# Mutating a minibinder against a hemerythrin-like domain-containing protein

The target was a hemerythrin-like domain-containing protein.

Target sequence: MVSGPGLKQVDSHAAIHEAALSEARELNDILTQLLKDEQKEKALEIAYITVEHWETRTLRHAEAEENGLYKDLVEESPELENDVIALTRDHNTMRYFVKKIKETLENEGINDEVLQQFHALVHVDMFHNLEEERILPHH

Starting binder sequence: QIDYRRIFEELRKRLPDLDIDHQFRIAEERTGGEIIPSDYAAFFGEDTEDFVERLFEAILPLVGDERIARVLARIFLSRLFARRRAQ

A model of the two together, with the target as the first chain:
């Protein structure tokens, strides 16, 4: 096995991020179609599922990285401190969008602004994952 | 009417006794237990695809849409494993 049975290194990180991101994209596509079809009640339910997806997959993983991997990385390679600060900033940007989305869903329901913020989450996470992959494998 | 947020609870009650413990052990063996349990779905093989199809078949009558049911089946697999590990 080239990567070993558990995919324990950078390959495992990339696979985790890509799977969660792919699922988020599919949820966004469903939301887009439901809003186009004017099925707002169903769209609202999918929006709450999408929020939960971000909270329990990507942001839970982000919290684990901040409390472990990122600390270990800076301890071993202090020259990466600014990179880790930037990676953590990405996580905080995603937390901001999730919080804002939840507030809008509760107060106004599903709308185009919420959908655009779900798309923004995908773009931020895509950029973040590329930068993390660049930093992790060689340090 | 079934709340999508509660479909996970209803699905667990309606499905036959799935060998979720077996699927969880397969995921841990393949990943070495080094990833968050909610991510195990990304690493499952053919046994997981059969299990996902069974979840899809159970979800479809609840939501009435094939695309939504397929996406939810994959997402709920991750939730089933997270709940199993917390127990």
């Amino acid at each position: 096995m080239v990567s070993g049975p558990g995919l324990k290194q950078v390959d495992s990180h990339a696979a985790i991020h890509e799977a969660a991101l792919s699922e988020a994209r599919e949820l966004n596509d469903i939301l887009t179609q439901l809003l186009k079809d004017e099925q707002k009640e169903k769209a609202l339910e999918i929006a709450y599922i999408t929020v939960e997806h971000w909270e329990t997959r990507t942001l839970r993983h982000a919290e684990a990285e901040e409390n472990g991997l990122y600390k270990d990385l800076v301890e071993e390679s202090p020259e990466l401190e600014n990179d880790v600060i930037a990676l953590t900033r990405d996580h905080n940007t995603m937390r901001y969008f999730v919080k804002k989305i939840k507030e809008t869903l509760e107060n106004e329901g599903i709308n185009d602004e919420v959908l655009q913020q779900f798309h923004a989450l995908v773009h931020v996470d895509m950029f973040h994952n590329l930068e993390e992959e660049r930093i992790l494998p060689h340090h | 009417q079934i709340d999508y947020r509660r479909i996970f609870e209803e699905l667990r009650k309606r499905l036959p006794d799935l060998d979720i413990d077996h699927q969880f052990r397969i995921a841990e063996e393949r990943t070495g237990g080094e990833i968050i349990p909610s991510d195990y779905a990304a690493f499952f093989g053919e046994d997981t695809e059969d299990f996902v199809e069974r979840l899809f078949e159970a979800i479809l009558p609840l939501v009435g849409d094939e695309r939504i049911a397929r996406v939810l089946a994959r997402i709920f697999l991750s939730r089933l494993f997270a709940r199993r590990r917390a127990q």

Every structure and outcome here was computed, not measured in an assay.

## Trial 1: F43D and V63R

With F43D and V63R together, predicted binding went down relative to the starting design. The binder's F43, in helix 3, had rested against target S12, A15 and I16, while its V63, in helix 4, only grazed target K42. The variant could not be placed reliably on the target. Trading an aromatic ring for a carboxylate on a mostly nonpolar patch seemed the likelier culprit, though the mutations were not separated. The starting design remained the running best.

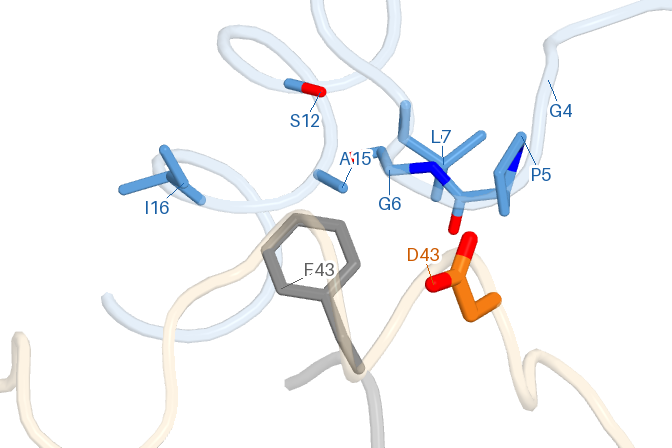
F43D laid onto the earlier pose near target L7, S12, A15 and I16, with the old side chain gray, the new one orange and target residues blue. Each close-up shows one of several predicted models, with close polar atoms joined by dashes; some don't hold up in repeat predictions, and the text doesn't count them.

## Trial 2: A42K

In the presence of A42K, modelled binding appeared diminished, and the mutation was dropped. The binder's A42, also in helix 3, had just brushed target A15 and A19. No dependable pose emerged for the lysine variant, but a long, charged side chain was plausibly a poor neighbour for those methyl groups.

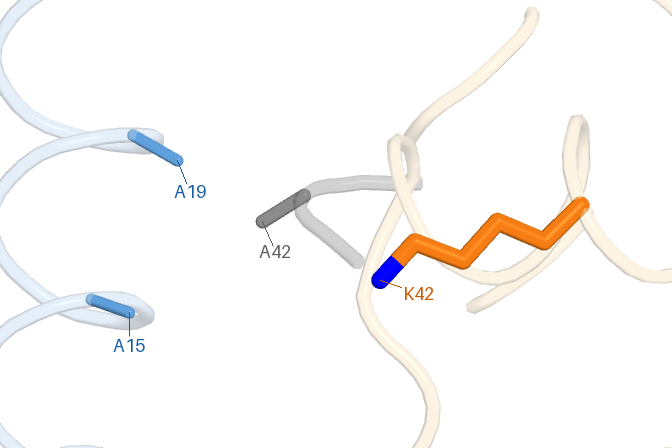
A42K laid onto the earlier pose, beside target A15 and A19.

## Trial 3: I75K

Incorporating I75K was predicted to boost affinity greatly, and this became the running best. In the binder's helix 5, isoleucine had packed against target L27; lysine instead lay against target H53 and hydrogen-bonded to it. The pose shifted, bringing binder A42 onto target I16. In exchange, binder I36 left target H61, and binder D39 and S78 lost their salt bridge and hydrogen bond, respectively, to target R57. Lysine probably suited the site because it offered both a hydrocarbon stem for packing and a polar tip.

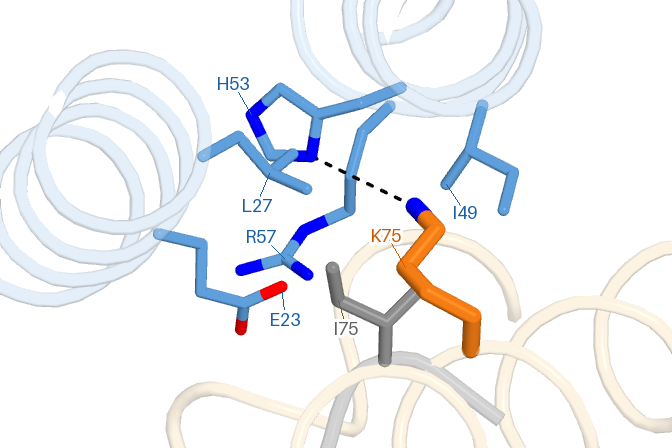
I75K among target E23, L27, I49, H53 and R57.

## Trial 4: A42E

Under A42E, computed affinity moved downward, so alanine stayed. Where alanine had touched target I16, glutamate met target A19 and formed a salt bridge with R57, but also sat near the like-charged E23. The binder shifted, with its S38 losing a backbone hydrogen bond to target R57 and its F43 leaving target A15. Repulsion and displacement may have outweighed the salt bridge and the contacts gained elsewhere.

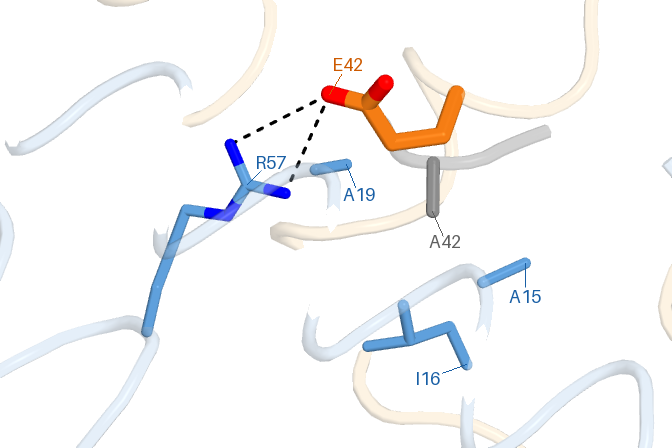
A42E with target A15, I16, A19 and R57.

## Trial 5: S78P

Modelling S78P suggested much poorer binding, and the running best was unchanged. The binder's S78 was by then in only glancing contact with target R57, and the proline variant had no trustworthy pose. With so little contact to lose, the likely cause lay in the backbone: proline has no amide hydrogen to donate and could have distorted helix 5.

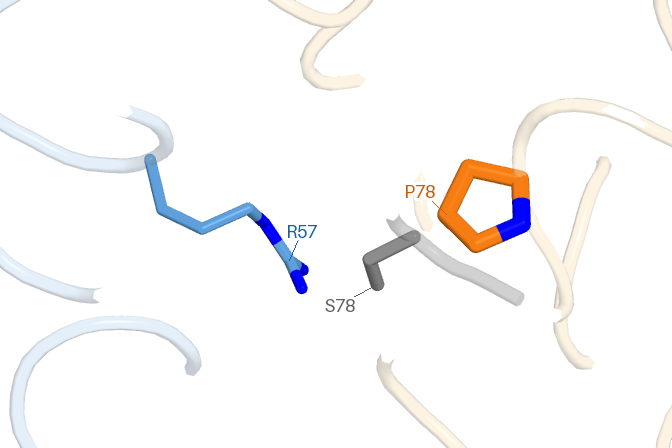
S78P beside target R57.

## Trial 6: I2F and R79I

With I2F and R79I, predicted binding went up sharply, and both joined I75K in the running best. In the binder's N-terminal loop, I2 had contacted only target K42, whereas phenylalanine spread across K42, E45 and I46. In helix 5, R79I gave up a salt bridge to target E52 but still packed against it. Binder Y4, F8 and S38 gained contacts with target Y48, I49 and R60, respectively, while binder K75 stopped packing against target H53 but kept its hydrogen bond. Broader nonpolar burial was a reasonable explanation, although neither mutation could be credited alone.

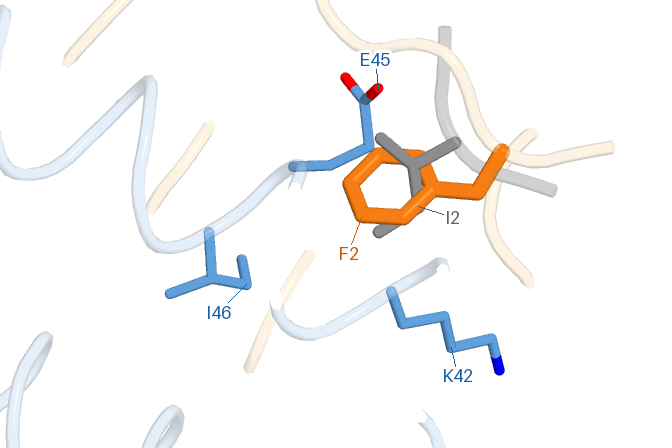
I2F with target K42, E45 and I46.

## Trial 7: E34R and R67Y

With E34R and R67Y present, modelled binding appeared greatly diminished, and neither was kept. Binder position 34, in a loop, only skimmed the target near L7 before and after. The binder's R67, in helix 5, had formed salt bridges with target E26 and D29 while leaning on I30; tyrosine kept only the I30 contact. Binder F2 also slipped off target K42 and I46. The lost charge pairing probably mattered, but E34R could have contributed.

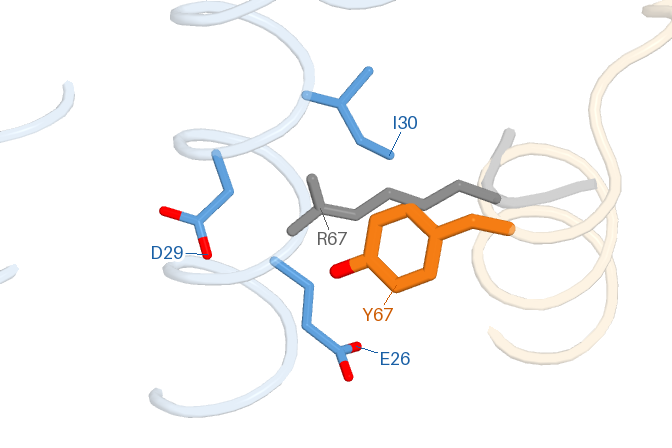
R67Y with target E26, D29 and I30.

## Trial 8: F43Y

Incorporating F43Y was predicted to reduce affinity severely, so phenylalanine stayed. Tyrosine held on to target S12 and I16, exchanged A15 for L7, and hydrogen-bonded to the S12 backbone. Farther away, binder Y4 and F8 lost their packing against target Y48 and I49, and binder R67 lost its salt bridge to target D29. Accommodating the hydroxyl may have cost more across the interface than its hydrogen bond returned.

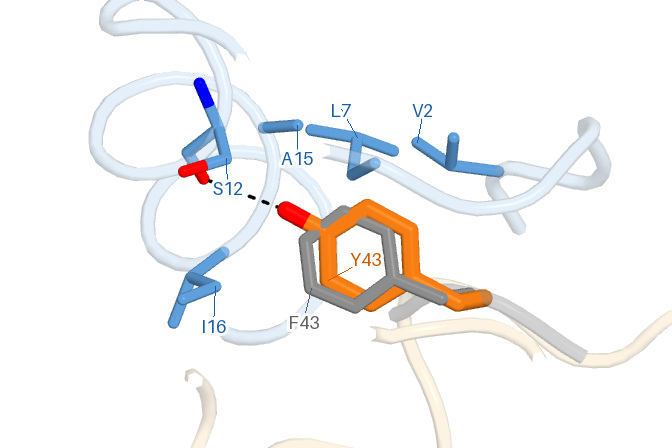
F43Y among target V2, L7, S12, A15 and I16.

## Trial 9: K75V

Under K75V, computed affinity moved steeply downward, and lysine was retained. In the running best, binder K75 made a salt bridge with target E23, lay against I49 and hydrogen-bonded to H53, despite the positive R57 nearby. Valine simply packed against target L27 and H53. The pose shifted, and binder Y4 lost its hydrogen bond to target E52. Since isoleucine had also fared worse than lysine, the site seemed to reward reach and a charged tip over branched hydrocarbon.

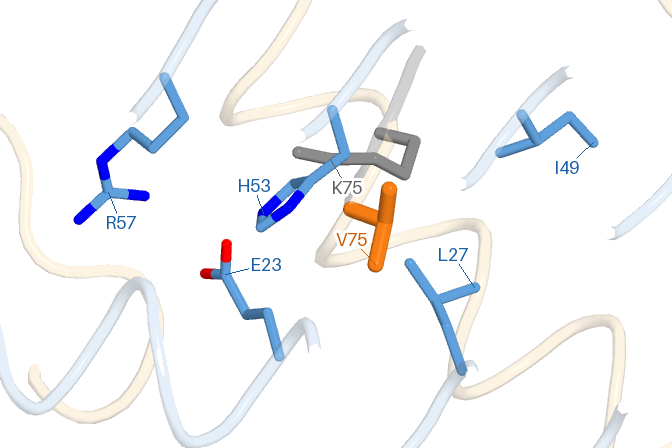
K75V among target E23, L27, I49, H53 and R57.

## Trial 10: A42E

Modelling A42E again, now alongside I2F and R79I, suggested much poorer binding, and it was discarded. The binder's alanine had sat against target I16; this time the glutamate variant could not be positioned with confidence. Together with the lysine result, this argued that a larger, charged residue of either sign fitted badly here.

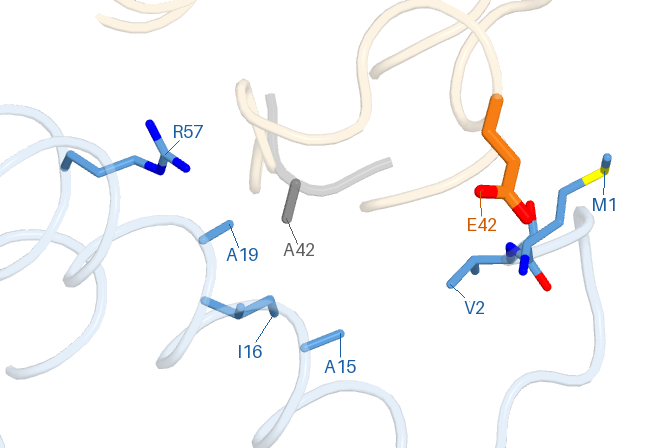
A42E laid onto the earlier pose, near target A15, I16, A19 and R57.

## Trial 11: S78P

When S78P was tried on the newer running best, predicted binding went down sharply, so serine stayed. The binder's S78 had no persistent target contact, and the variant again lacked a reliable pose. Lost side-chain contacts could not explain that, which strengthened the inference that helix 5 needed a regular backbone.

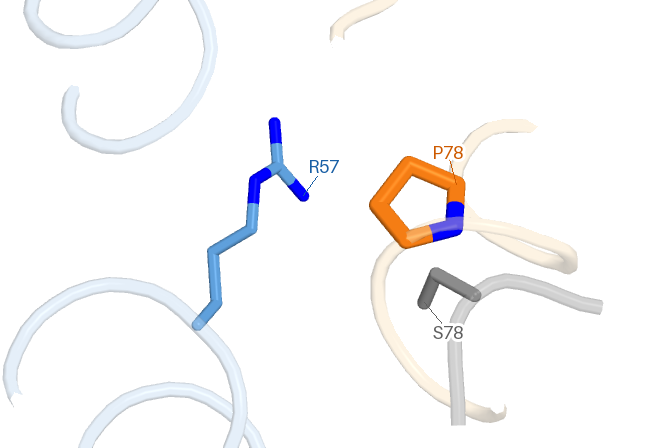
S78P laid onto the earlier pose, near target R57.

## Trial 12: Y4L

In the presence of Y4L, modelled binding appeared diminished, and the running best stood. The binder's Y4, in helix 1, had packed against target Y48 and I49, with a hydrogen bond to E52 and a backbone hydrogen bond to E45. Leucine retained only the I49 contact, and binder F8 and I68 lost touch with target I49 and I46, respectively. It apparently could not replace tyrosine's combination of a broad ring and a hydroxyl.

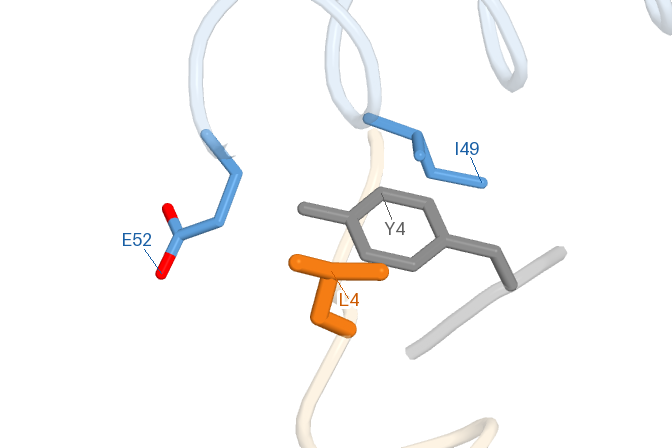
Y4L near target I49 and E52, with the old binder laid onto the new pose.

## Trial 13: D3S

Incorporating D3S was predicted to reduce affinity greatly, and aspartate was kept. The binder's D3, in the N-terminal loop, had sat close to the like-charged target E45, which serine scarcely reached. Relieving that repulsion might have been expected to help. Binder I68 left target I46 and binder K75 regained packing against target H53, but the contacts did not explain so large a drop.

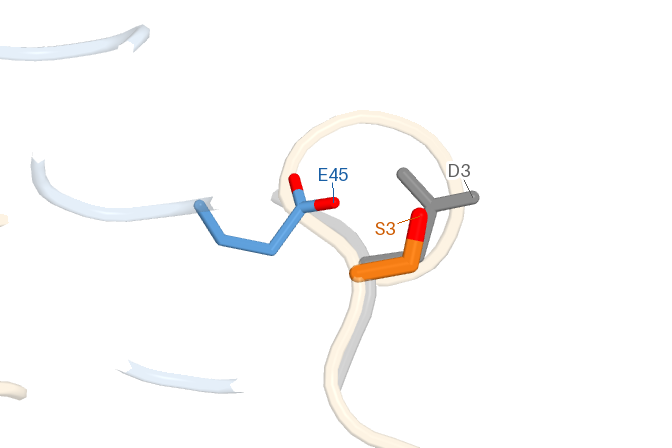
D3S beside target E45.

## Trial 14: Q1N and Y4L

Under Q1N and Y4L, computed affinity moved downward, and neither was carried forward. The binder's terminal Q1 had no lasting contact, and asparagine merely brushed target E41. Leucine at binder position 4 touched target E45 and I49 but lacked tyrosine's hydrogen bonds and its contact with target Y48. The outcome resembled that of Y4L alone, suggesting that Q1N did little to compensate.

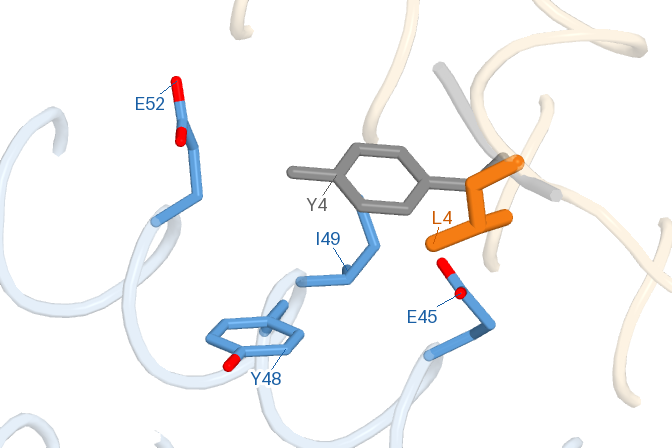
Y4L with target E45, Y48, I49 and E52.

## Trial 15: A42S and V71T

Modelling A42S with V71T suggested much poorer binding, and both were dropped. Serine preserved alanine's contact with target I16 and added hydrogen bonds to that residue's backbone and to target R57. Threonine, in helix 5, lay against target L27 and I30 as valine had. Binder F8 and S38 lost their packing against target I49 and R60. Each mutation put a hydroxyl against nonpolar side chains, perhaps at a cost in desolvation, but their shares could not be separated.

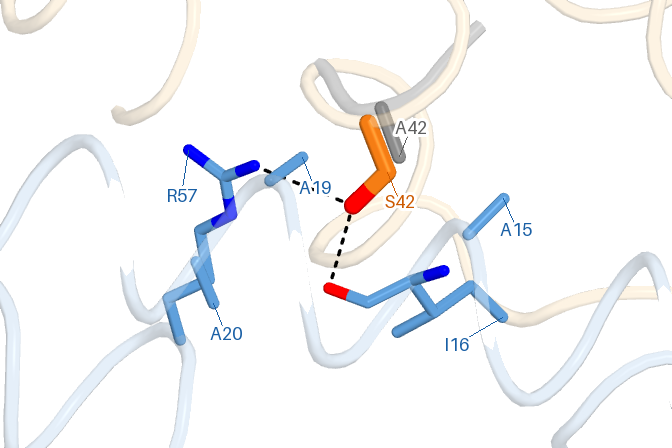
A42S among target A15, I16, A19, A20 and R57.

## Trial 16: A82V

With A82V, predicted binding went down steeply, leaving the running best unchanged. The binder's A82, in helix 5, had nestled against target T56 and made a backbone hydrogen bond to target R60. The valine variant gave no convincing pose. Its branched side chain may have crowded this close approach, and valine is also less comfortable in a helix than alanine.

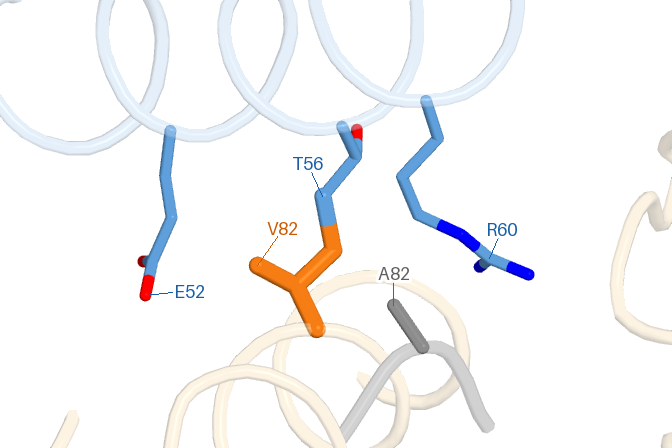
A82V with target E52, T56 and R60.

## The design with I2F, I75K and R79I

The overall best came from trial 6 and carried I2F, I75K and R79I. It was predicted to bind far better than the starting design, through a confidently modelled interface.

Final binder sequence: QFDYRRIFEELRKRLPDLDIDHQFRIAEERTGGEIIPSDYAAFFGEDTEDFVERLFEAILPLVGDERIARVLARKFLSILFARRRAQ

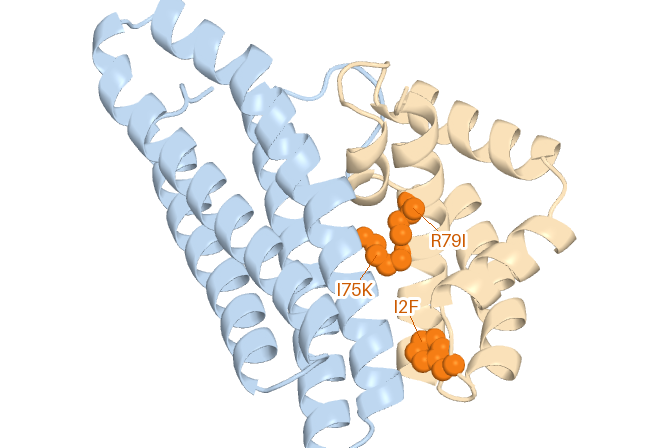
The whole final complex, with the target pale blue, the binder pale orange and the side chains from I2F, I75K and R79I as orange spheres.

## What this target wanted from a binder

The predictions favored a long, positive side chain at binder position 75, reaching target E23 and H53. Along the same helix, the preferred design paired R67 with target E26 and D29 and set nonpolar I68, V71 and L72 against the target surface around L27, I30 and I49. It also had an aromatic F2 over target K42, E45 and I46 and a nonpolar I79 against target E52, though these were tested only together. Tyrosine was favored over leucine at binder position 4, where it combined packing with hydrogen bonding. Around target I16, the predictions preferred a small alanine at binder position 42 and a plain phenyl ring at 43.

They disfavored charge at binder position 42, a hydroxyl on the ring at 43, proline at 78, valine at 82 and, for unclear reasons, serine in place of D3. Extra hydrogen bonds or salt bridges near target I16 were no guide to success, since the variants that gained them at binder position 42 or 43 all lost predicted affinity.